Client: The target is an NYN domain-containing protein from Sulfurimonas: MVSFFCFENYFQAVDEDVIKEVTWGSGNYREKALLLWDLENIPYSHLPKVKQSLKFAPERSFIISTQTINPSKLKSIHREGFEVLRAHKSDSDEKIKSVYRILKEYDEFIFISSDSDFVDIGKKILSERKKLTWIMQDANKKRIAMKMNLCDKNLKLITLSKFEL

The starting binder is: QSIMKKIKKSSSKELRRRLRALARIIKSGPKKDKRVKRRQARALRKAARKMSRKNFRLAVEIYELLEENLKQ

Computed backbone of the complex, before any changes:
């Protein structure tokens, strides 16, 4: 069991440093920014509006899917710079919490979801004095704002709406 | 750590094999000291930002297993 005591050094020594080129906007890359997209809740077809809502490319972008994505769509998703994580049905918020806990060195988070189950993790992020941009559909903004029940300069709520134009 | 730098040139596949082996060990039962499990969780957090897509998927699953076992 020698591998367990050398485990930390092995991780640092063996994986490639892969920074994927992100195609969002004018190449305004933002280090330590992490995007988490709840695909069960907000369909991928909203990608153009998501890009318009952000003026930068996150360092890493994850799509959380509860279903298998067909190979051609997956190729397109990867080409846009997303990584895909599977979650059990109705457990997208639990997967996002896990990613948050393992990637704690990130200091800016972007949620793509209208699901108020993310309020708890949103409050946790803000309690650690990290930035949260939460992109959602118009119909849900008031409910989520009420459940967050916060005035915090680090919190930004954005709607996917033609009303914003 | 020149030996560890040479290990850095190992393929992403080798890291994936070791991550799978770790997952099997954790699933086989909570025979390990919680101190070892906490050390493994810290090691995953330190490396996770730089992991490839396939390795990161495994790392998240292993981290979830470690957290579950530490609660017991």
């Amino acid at each position: 069991m020698v591998s367990f005591f050398c485990f930390e050094n092995y991780f640092q020594a063996v994986d490639e440093d892969v920074i994927k080129e992100v195609t969002w906007g004018s190449g305004n890359y933002r280090e330590k920014a992490l995007l988490l997209w709840d695909l069960e809740n907000i369909p991928y077809s909203h990608l153009p509006k998501v890009k318009q809502s952000l003026k930068f490319a996150p360092e890493r972008s994850f799509i959380i899917s509860t279903q298998t994505i067909n190979p051609s769509k997956l190729k397109s998703i990867h080409r846009e710079g997303f990584e895909v994580l599977r979650a059990h049905k109705s457990d997208s918020d639990e997967k996002i919490k896990s990613v948050y806990r393992i990637l704690k060195e990130y200091d800016e988070f972007i949620f793509i979801s209208s699901d108020s189950d993310f309020v708890d993790i949103g409050k946790k992020i803000l309690s650690e004095r990290k930035k949260l941009t939460w992109i959602m559909q118009d119909a849900n903004k008031k409910r989520i704002a009420m459940k967050m029940n916060l005035c915090d300069k680090n919190l930004k709520l954005i709607t996917l709406s033609k009303f914003e134009l | 750590q020149s030996i560890m730098k040479k290990i850095k040139k190992s393929s992403s596949k080798e890291l994936r094999r070791r991550l799978r082996a770790l997952a099997r060990i954790i699933k086989s039962g909570p025979k390990k000291d919680k101190r070892v499990k906490r050390r493994q969780a810290r090691a995953l957090r330190k490396a996770a930002r730089k992991m490839s897509r396939k390795n990161f998927r495994l790392a998240v699953e292993i981290y979830e297993l470690l957290e579950e076992n530490l609660k017991q």

Consultant: All structures here, and all verdicts on binding, are computed rather than measured.

Client: What comes of valine in place of Leu44 and tryptophan in place of Arg49, in the binder's second helix?

Consultant: The predicted effect is strongly negative. Leu44 rests on target Phe11, and Arg49 forms salt bridges with target Glu31, Glu59 and Glu105. The variant has no reliable pose, plausibly through losing that charge, though either mutation could be responsible.

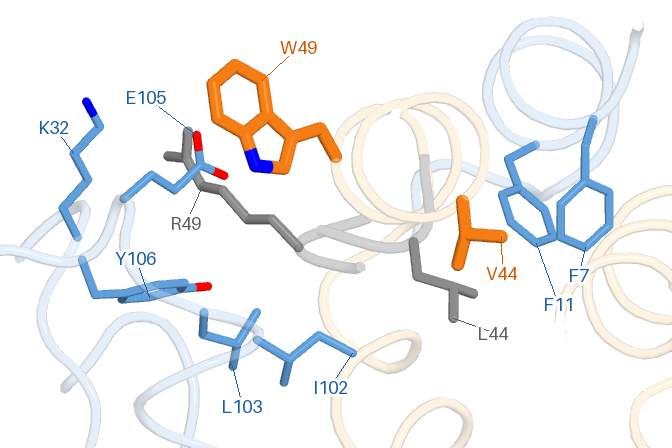
Trp49 and Val44 overlaid near target Phe11, Lys32 and Glu105, with old side chains gray, new ones orange and target residues blue. The close-ups each come from a single predicted structure, whose polar contacts are dashed; some don't hold up in repeat predictions, and the text doesn't count them.

Client: And valine in place of both Ala47, in helix two, and Phe56, in helix three?

Consultant: Strongly negative, with no convincing complex predicted. Ala47 touches target Phe11, while Phe56 sits among target Arg60, Phe62, Leu85, Ile102 and Leu103. Valine may underfill that largely hydrophobic patch, but this round cannot separate the mutations.

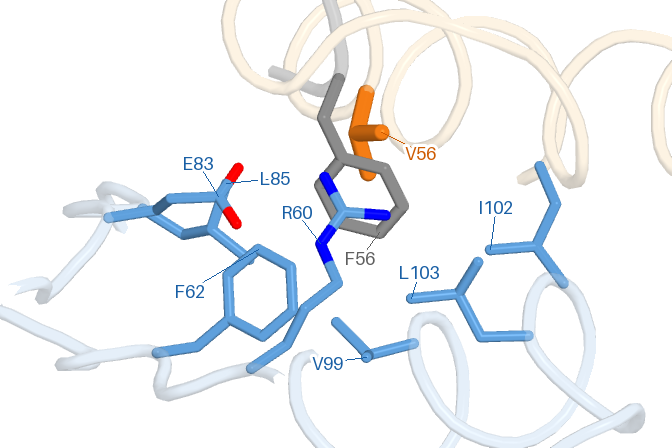
Valine in place of Phe56, near target Phe62, Ile102 and Leu103.

Client: What about leucine in place of Met4, in helix one?

Consultant: The predicted effect is positive, making this the incumbent. Neither residue steadily touches the target, and binder Leu19 and Leu44 lose their packing against target Phe11, so the contacts don't explain the gain.

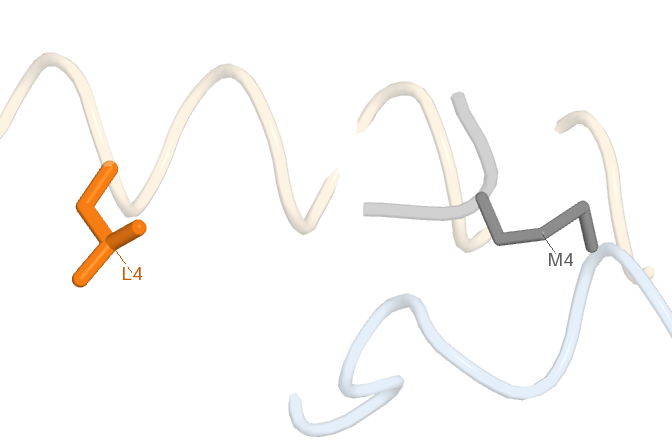
Leucine in place of Met4, with no target residue nearby.

Client: Isoleucine in place of Lys37, in helix two, with asparagine in place of Ser52, in the following loop?

Consultant: That comes out negative in the prediction. Position 37 makes no lasting contact either way. Ser52 lies against target Asp15 and hydrogen-bonds to it through the backbone, whereas Asn52 only grazes target Arg60 and Glu83 in a shifted pose. Losing that attachment may be the cost.

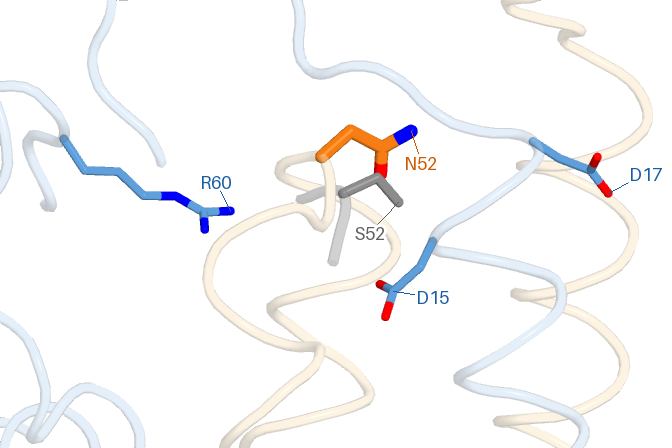
Asparagine in place of Ser52, near target Asp15 and Arg60.

Client: In helix three, leucine in place of Val60 and phenylalanine in place of Tyr63?

Consultant: The pair has a large negative predicted effect. Val60 skims target Lys95, Ser98 and Ile102, and Tyr63 leans on that same isoleucine. The variant cannot be placed reliably, leaving the cause open.

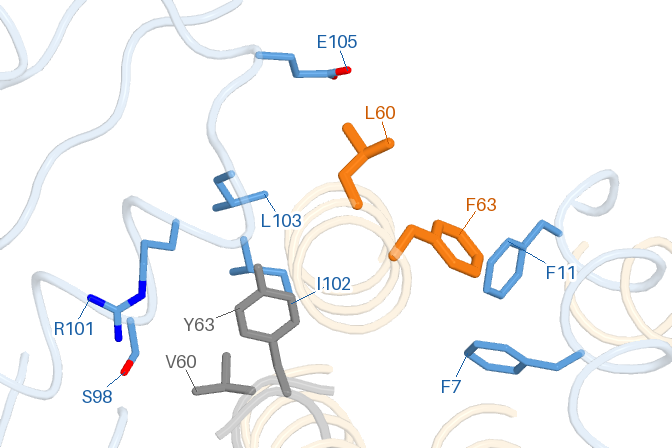
Leu60 and Phe63 overlaid near target Ser98, Arg101 and Ile102.

Client: Suppose phenylalanine in place of Tyr63 comes with leucine in place of Lys6, in helix one?

Consultant: The prediction is again strongly negative. Position 6 has no steady contact before or after. Phe63 meets target Arg101 and Ile102 in a shifted pose, so lost packing there doesn't explain it.

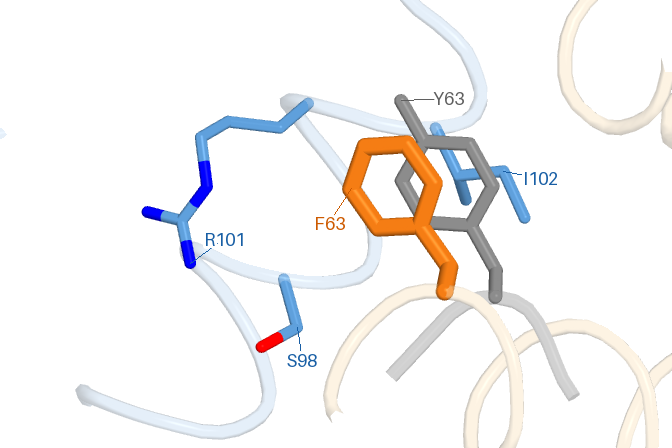
Phenylalanine in place of Tyr63, near target Arg101 and Ile102.

Client: And phenylalanine in place of Tyr63 alone?

Consultant: That suffices for a strongly negative predicted effect. Tyrosine's contact with target Ile102 gives way to an uncertain pose. Only a hydroxyl is removed, suggesting it matters here, although no hydrogen bond to the target accounts for that.

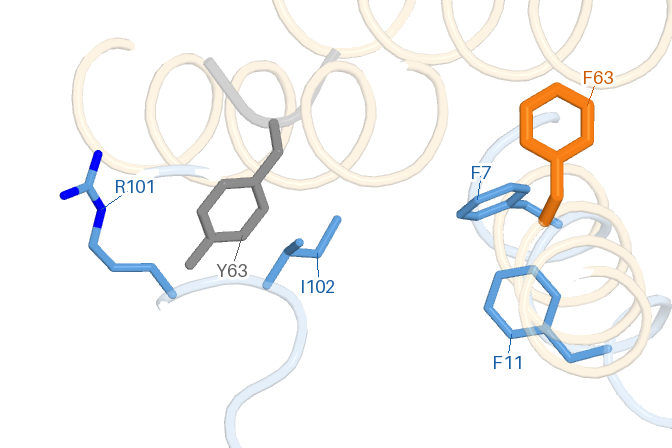
Phe63 overlaid on Tyr63, near target Phe7, Arg101 and Ile102.

Client: How about tyrosine in place of Ser12, in helix one, and tryptophan in place of Arg45, in helix two?

Consultant: The modelled effect is heavily negative. Ser12 hydrogen-bonds to target Asp15, and Arg45 lies against target Ile102. No dependable pose remains, perhaps because one or both bulky rings crowd the interface.

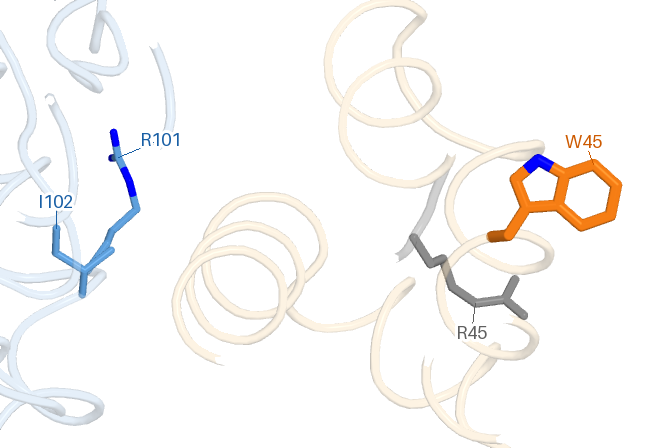
Tryptophan in place of Arg45, near target Arg101 and Ile102.

Client: Methionine in place of Gln1, at the binder's tip, with leucine in place of Val60?

Consultant: A large positive predicted effect makes this the new incumbent, with Leu4 retained. Where valine only brushed the surface, Leu60 packs against target Leu85, Ser98 and Val99. The pose shifts, and binder Tyr63 gains contact with target Arg101. Position 1 has no steady partner either way, so leucine's longer hydrophobic reach is the likelier cause, though it isn't isolated.

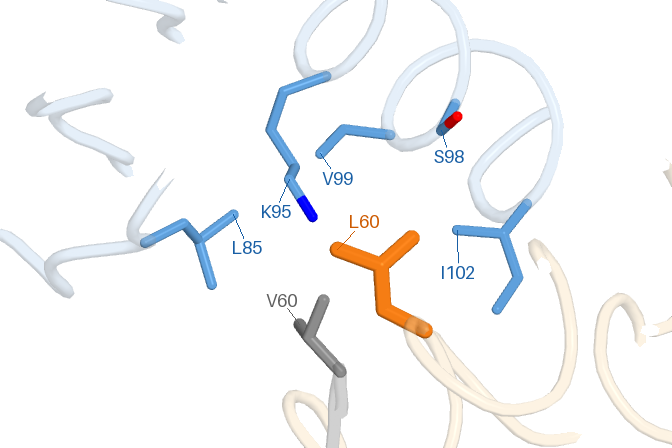
Leucine in place of Val60, near target Leu85, Ser98 and Val99.

Client: What follows from glycine in place of Ser10, in helix one, and asparagine in place of Ser52?

Consultant: A sharply negative prediction, without a trustworthy pose. Ser10 has no stable target contact, while Ser52 now rests on target Glu16. Glycine might loosen the helix, or asparagine might disturb the loop.

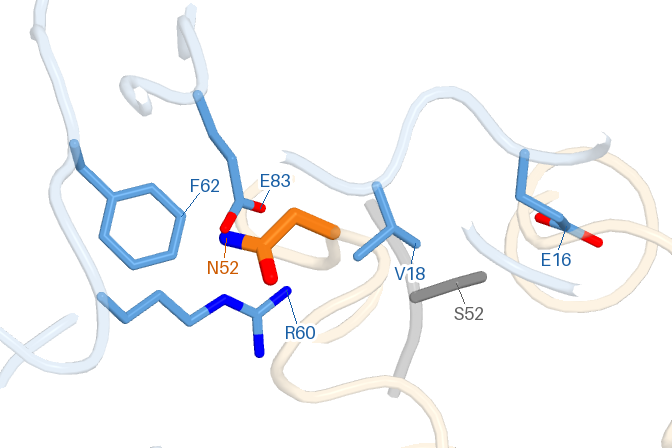
Asn52 overlaid on Ser52, near target Glu16, Val18 and Arg60.

Client: How does this incumbent take phenylalanine in place of Tyr63?

Consultant: The predicted effect remains strongly negative. Tyr63 packs against target Arg101 and Ile102, and without its hydroxyl the binder finds no clear placement.

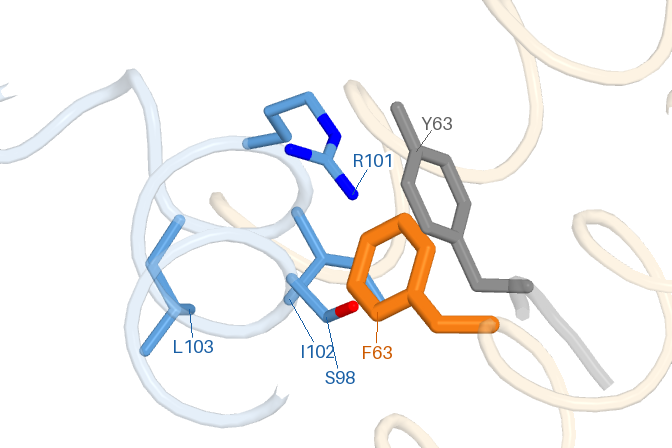
Phe63 overlaid on Tyr63, near target Ser98, Arg101 and Ile102.

Client: Leucine in place of Asn69, late in helix three?

Consultant: This round is predicted to be strongly negative. Asn69 has no steady target partner, yet the pose becomes unreliable. The contacts offer no explanation.

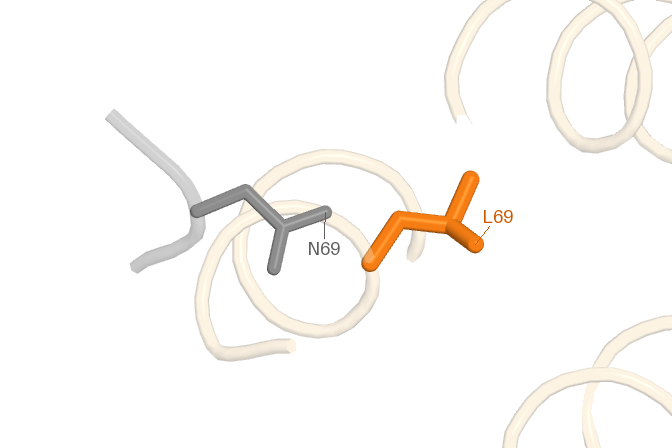
Leu69 overlaid on Asn69, with no target residue nearby.

Client: And asparagine in place of Ser52 by itself?

Consultant: Its predicted effect is strongly negative. Serine fits against target Glu16, while asparagine yields no credible complex. The loop may have little room for a larger side chain.

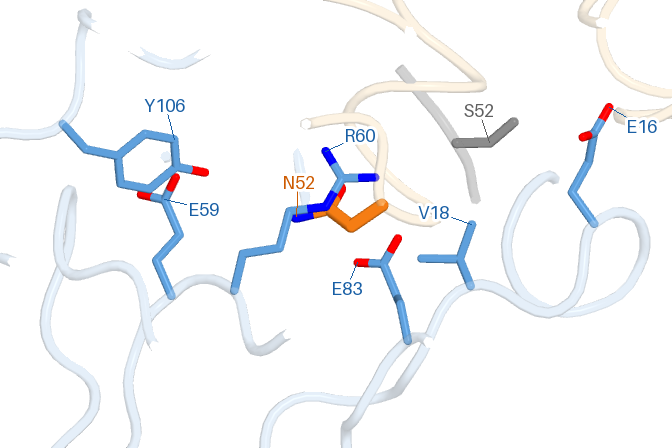
Asn52 overlaid on Ser52, near target Glu16, Glu59 and Arg60.

Client: What does isoleucine in place of Tyr63 do?

Consultant: It has a large negative predicted effect, leaving the pose unresolved. A branched side chain probably cannot reproduce tyrosine's flat contact with target Arg101 and Ile102.

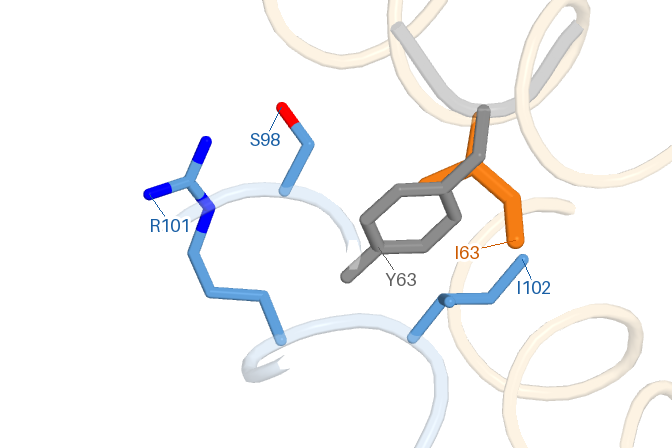
Ile63 overlaid on Tyr63, near target Arg101 and Ile102.

Client: Methionine in place of Ala41, in helix two?

Consultant: The predicted effect is about neutral, so the incumbent stays. Neither residue steadily engages the target. Binder Leu22 gains packing against target Phe4, and binder Ala43 against target Glu8, without evident benefit.

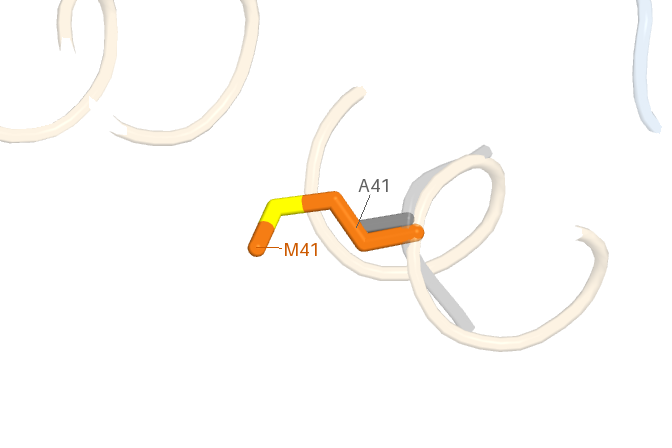
Methionine in place of Ala41, with no target residue nearby.

Client: Serine in place of Pro30, in the loop after helix one, plus phenylalanine in place of Tyr63?

Consultant: Together they are roughly neutral in the prediction, and neither is kept. Phe63 preserves the packing against target Arg101 and Ile102, so the hydroxyl isn't always required. Ser30 appears to compensate, perhaps through loop flexibility, since position 30 has no steady target contact either way.

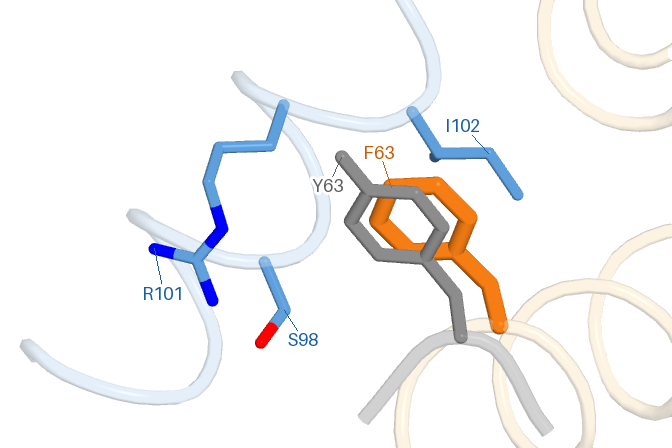
Phenylalanine in place of Tyr63, near target Ser98, Arg101 and Ile102.

Client: And asparagine in place of Ser52 with phenylalanine in place of Tyr63?

Consultant: The predicted effect is strongly negative, as for each alone. The original residues meet target Glu16, Arg101 and Ile102, whereas the variant has no dependable placement.

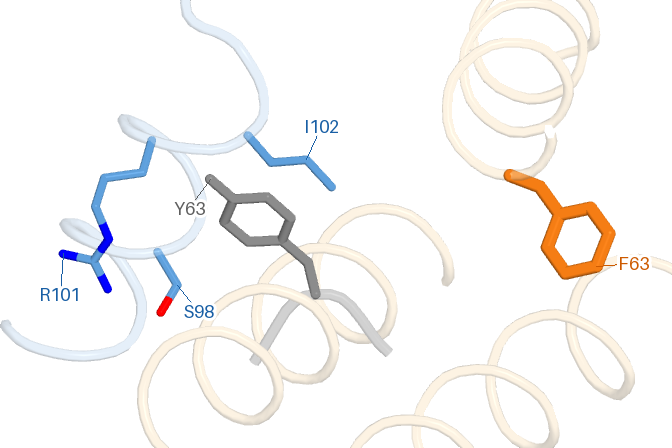
Phe63 overlaid on Tyr63, near target Arg101 and Ile102.

Client: What about valine in place of Phe56 alone?

Consultant: Strongly negative, with no reliable pose predicted. The ring contacts target Arg60, Phe62, Ile102 and Leu103, and valine is probably too small to span them.

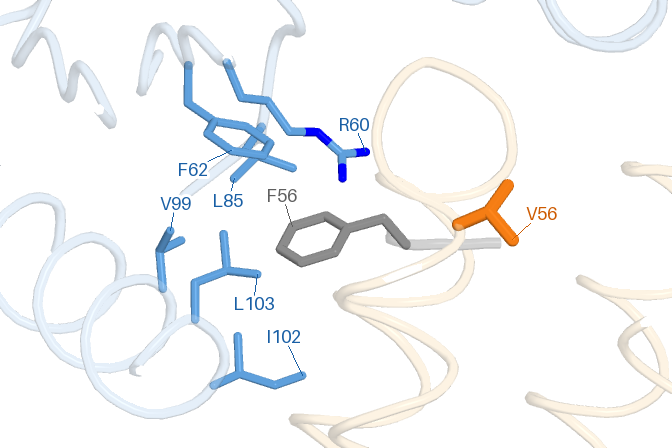
Val56 overlaid on Phe56, near target Arg60, Phe62, Ile102 and Leu103.

Client: Which design is best overall?

Consultant: The incumbent carrying Met1, Leu4 and Leu60, whose predicted binding is far better than the starting binder's: MSILKKIKKSSSKELRRRLRALARIIKSGPKKDKRVKRRQARALRKAARKMSRKNFRLALEIYELLEENLKQ

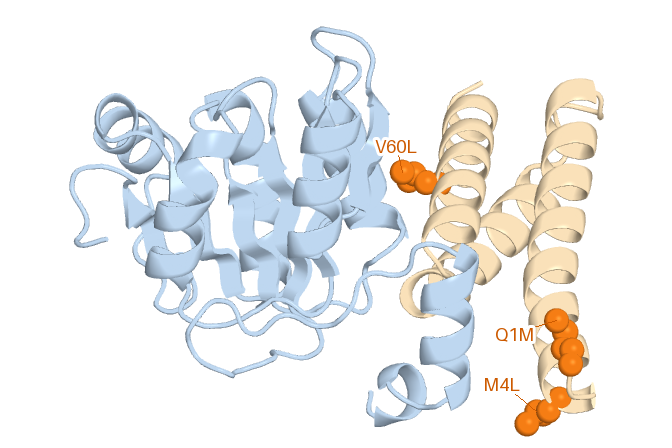
The whole final complex, target pale blue and binder pale orange, with side chains changed from the start as orange spheres.

Client: So what does this target want from a binder?

Consultant: The predictions favor a hydrophobic face on helix three: aromatic Phe56 against target Phe62, Ile102 and Leu103, Leu60 reaching target Leu85 and Val99, and Tyr63 over target Arg101 and Ile102. Complementary charges surround it, with binder Arg49, Glu64 and Glu67 pairing with target Glu59, Lys95 and Arg101 respectively, though none is tested alone. In the binder's loop, the predictions prefer small Ser52 beside target Glu16.

They argue against valine at 56, asparagine at 52, leucine at 69, and isoleucine or phenylalanine at 63, the latter tolerated only alongside Ser30. Bulky aromatics at 12, 45 and 49 also look risky, although that evidence comes only from paired mutations.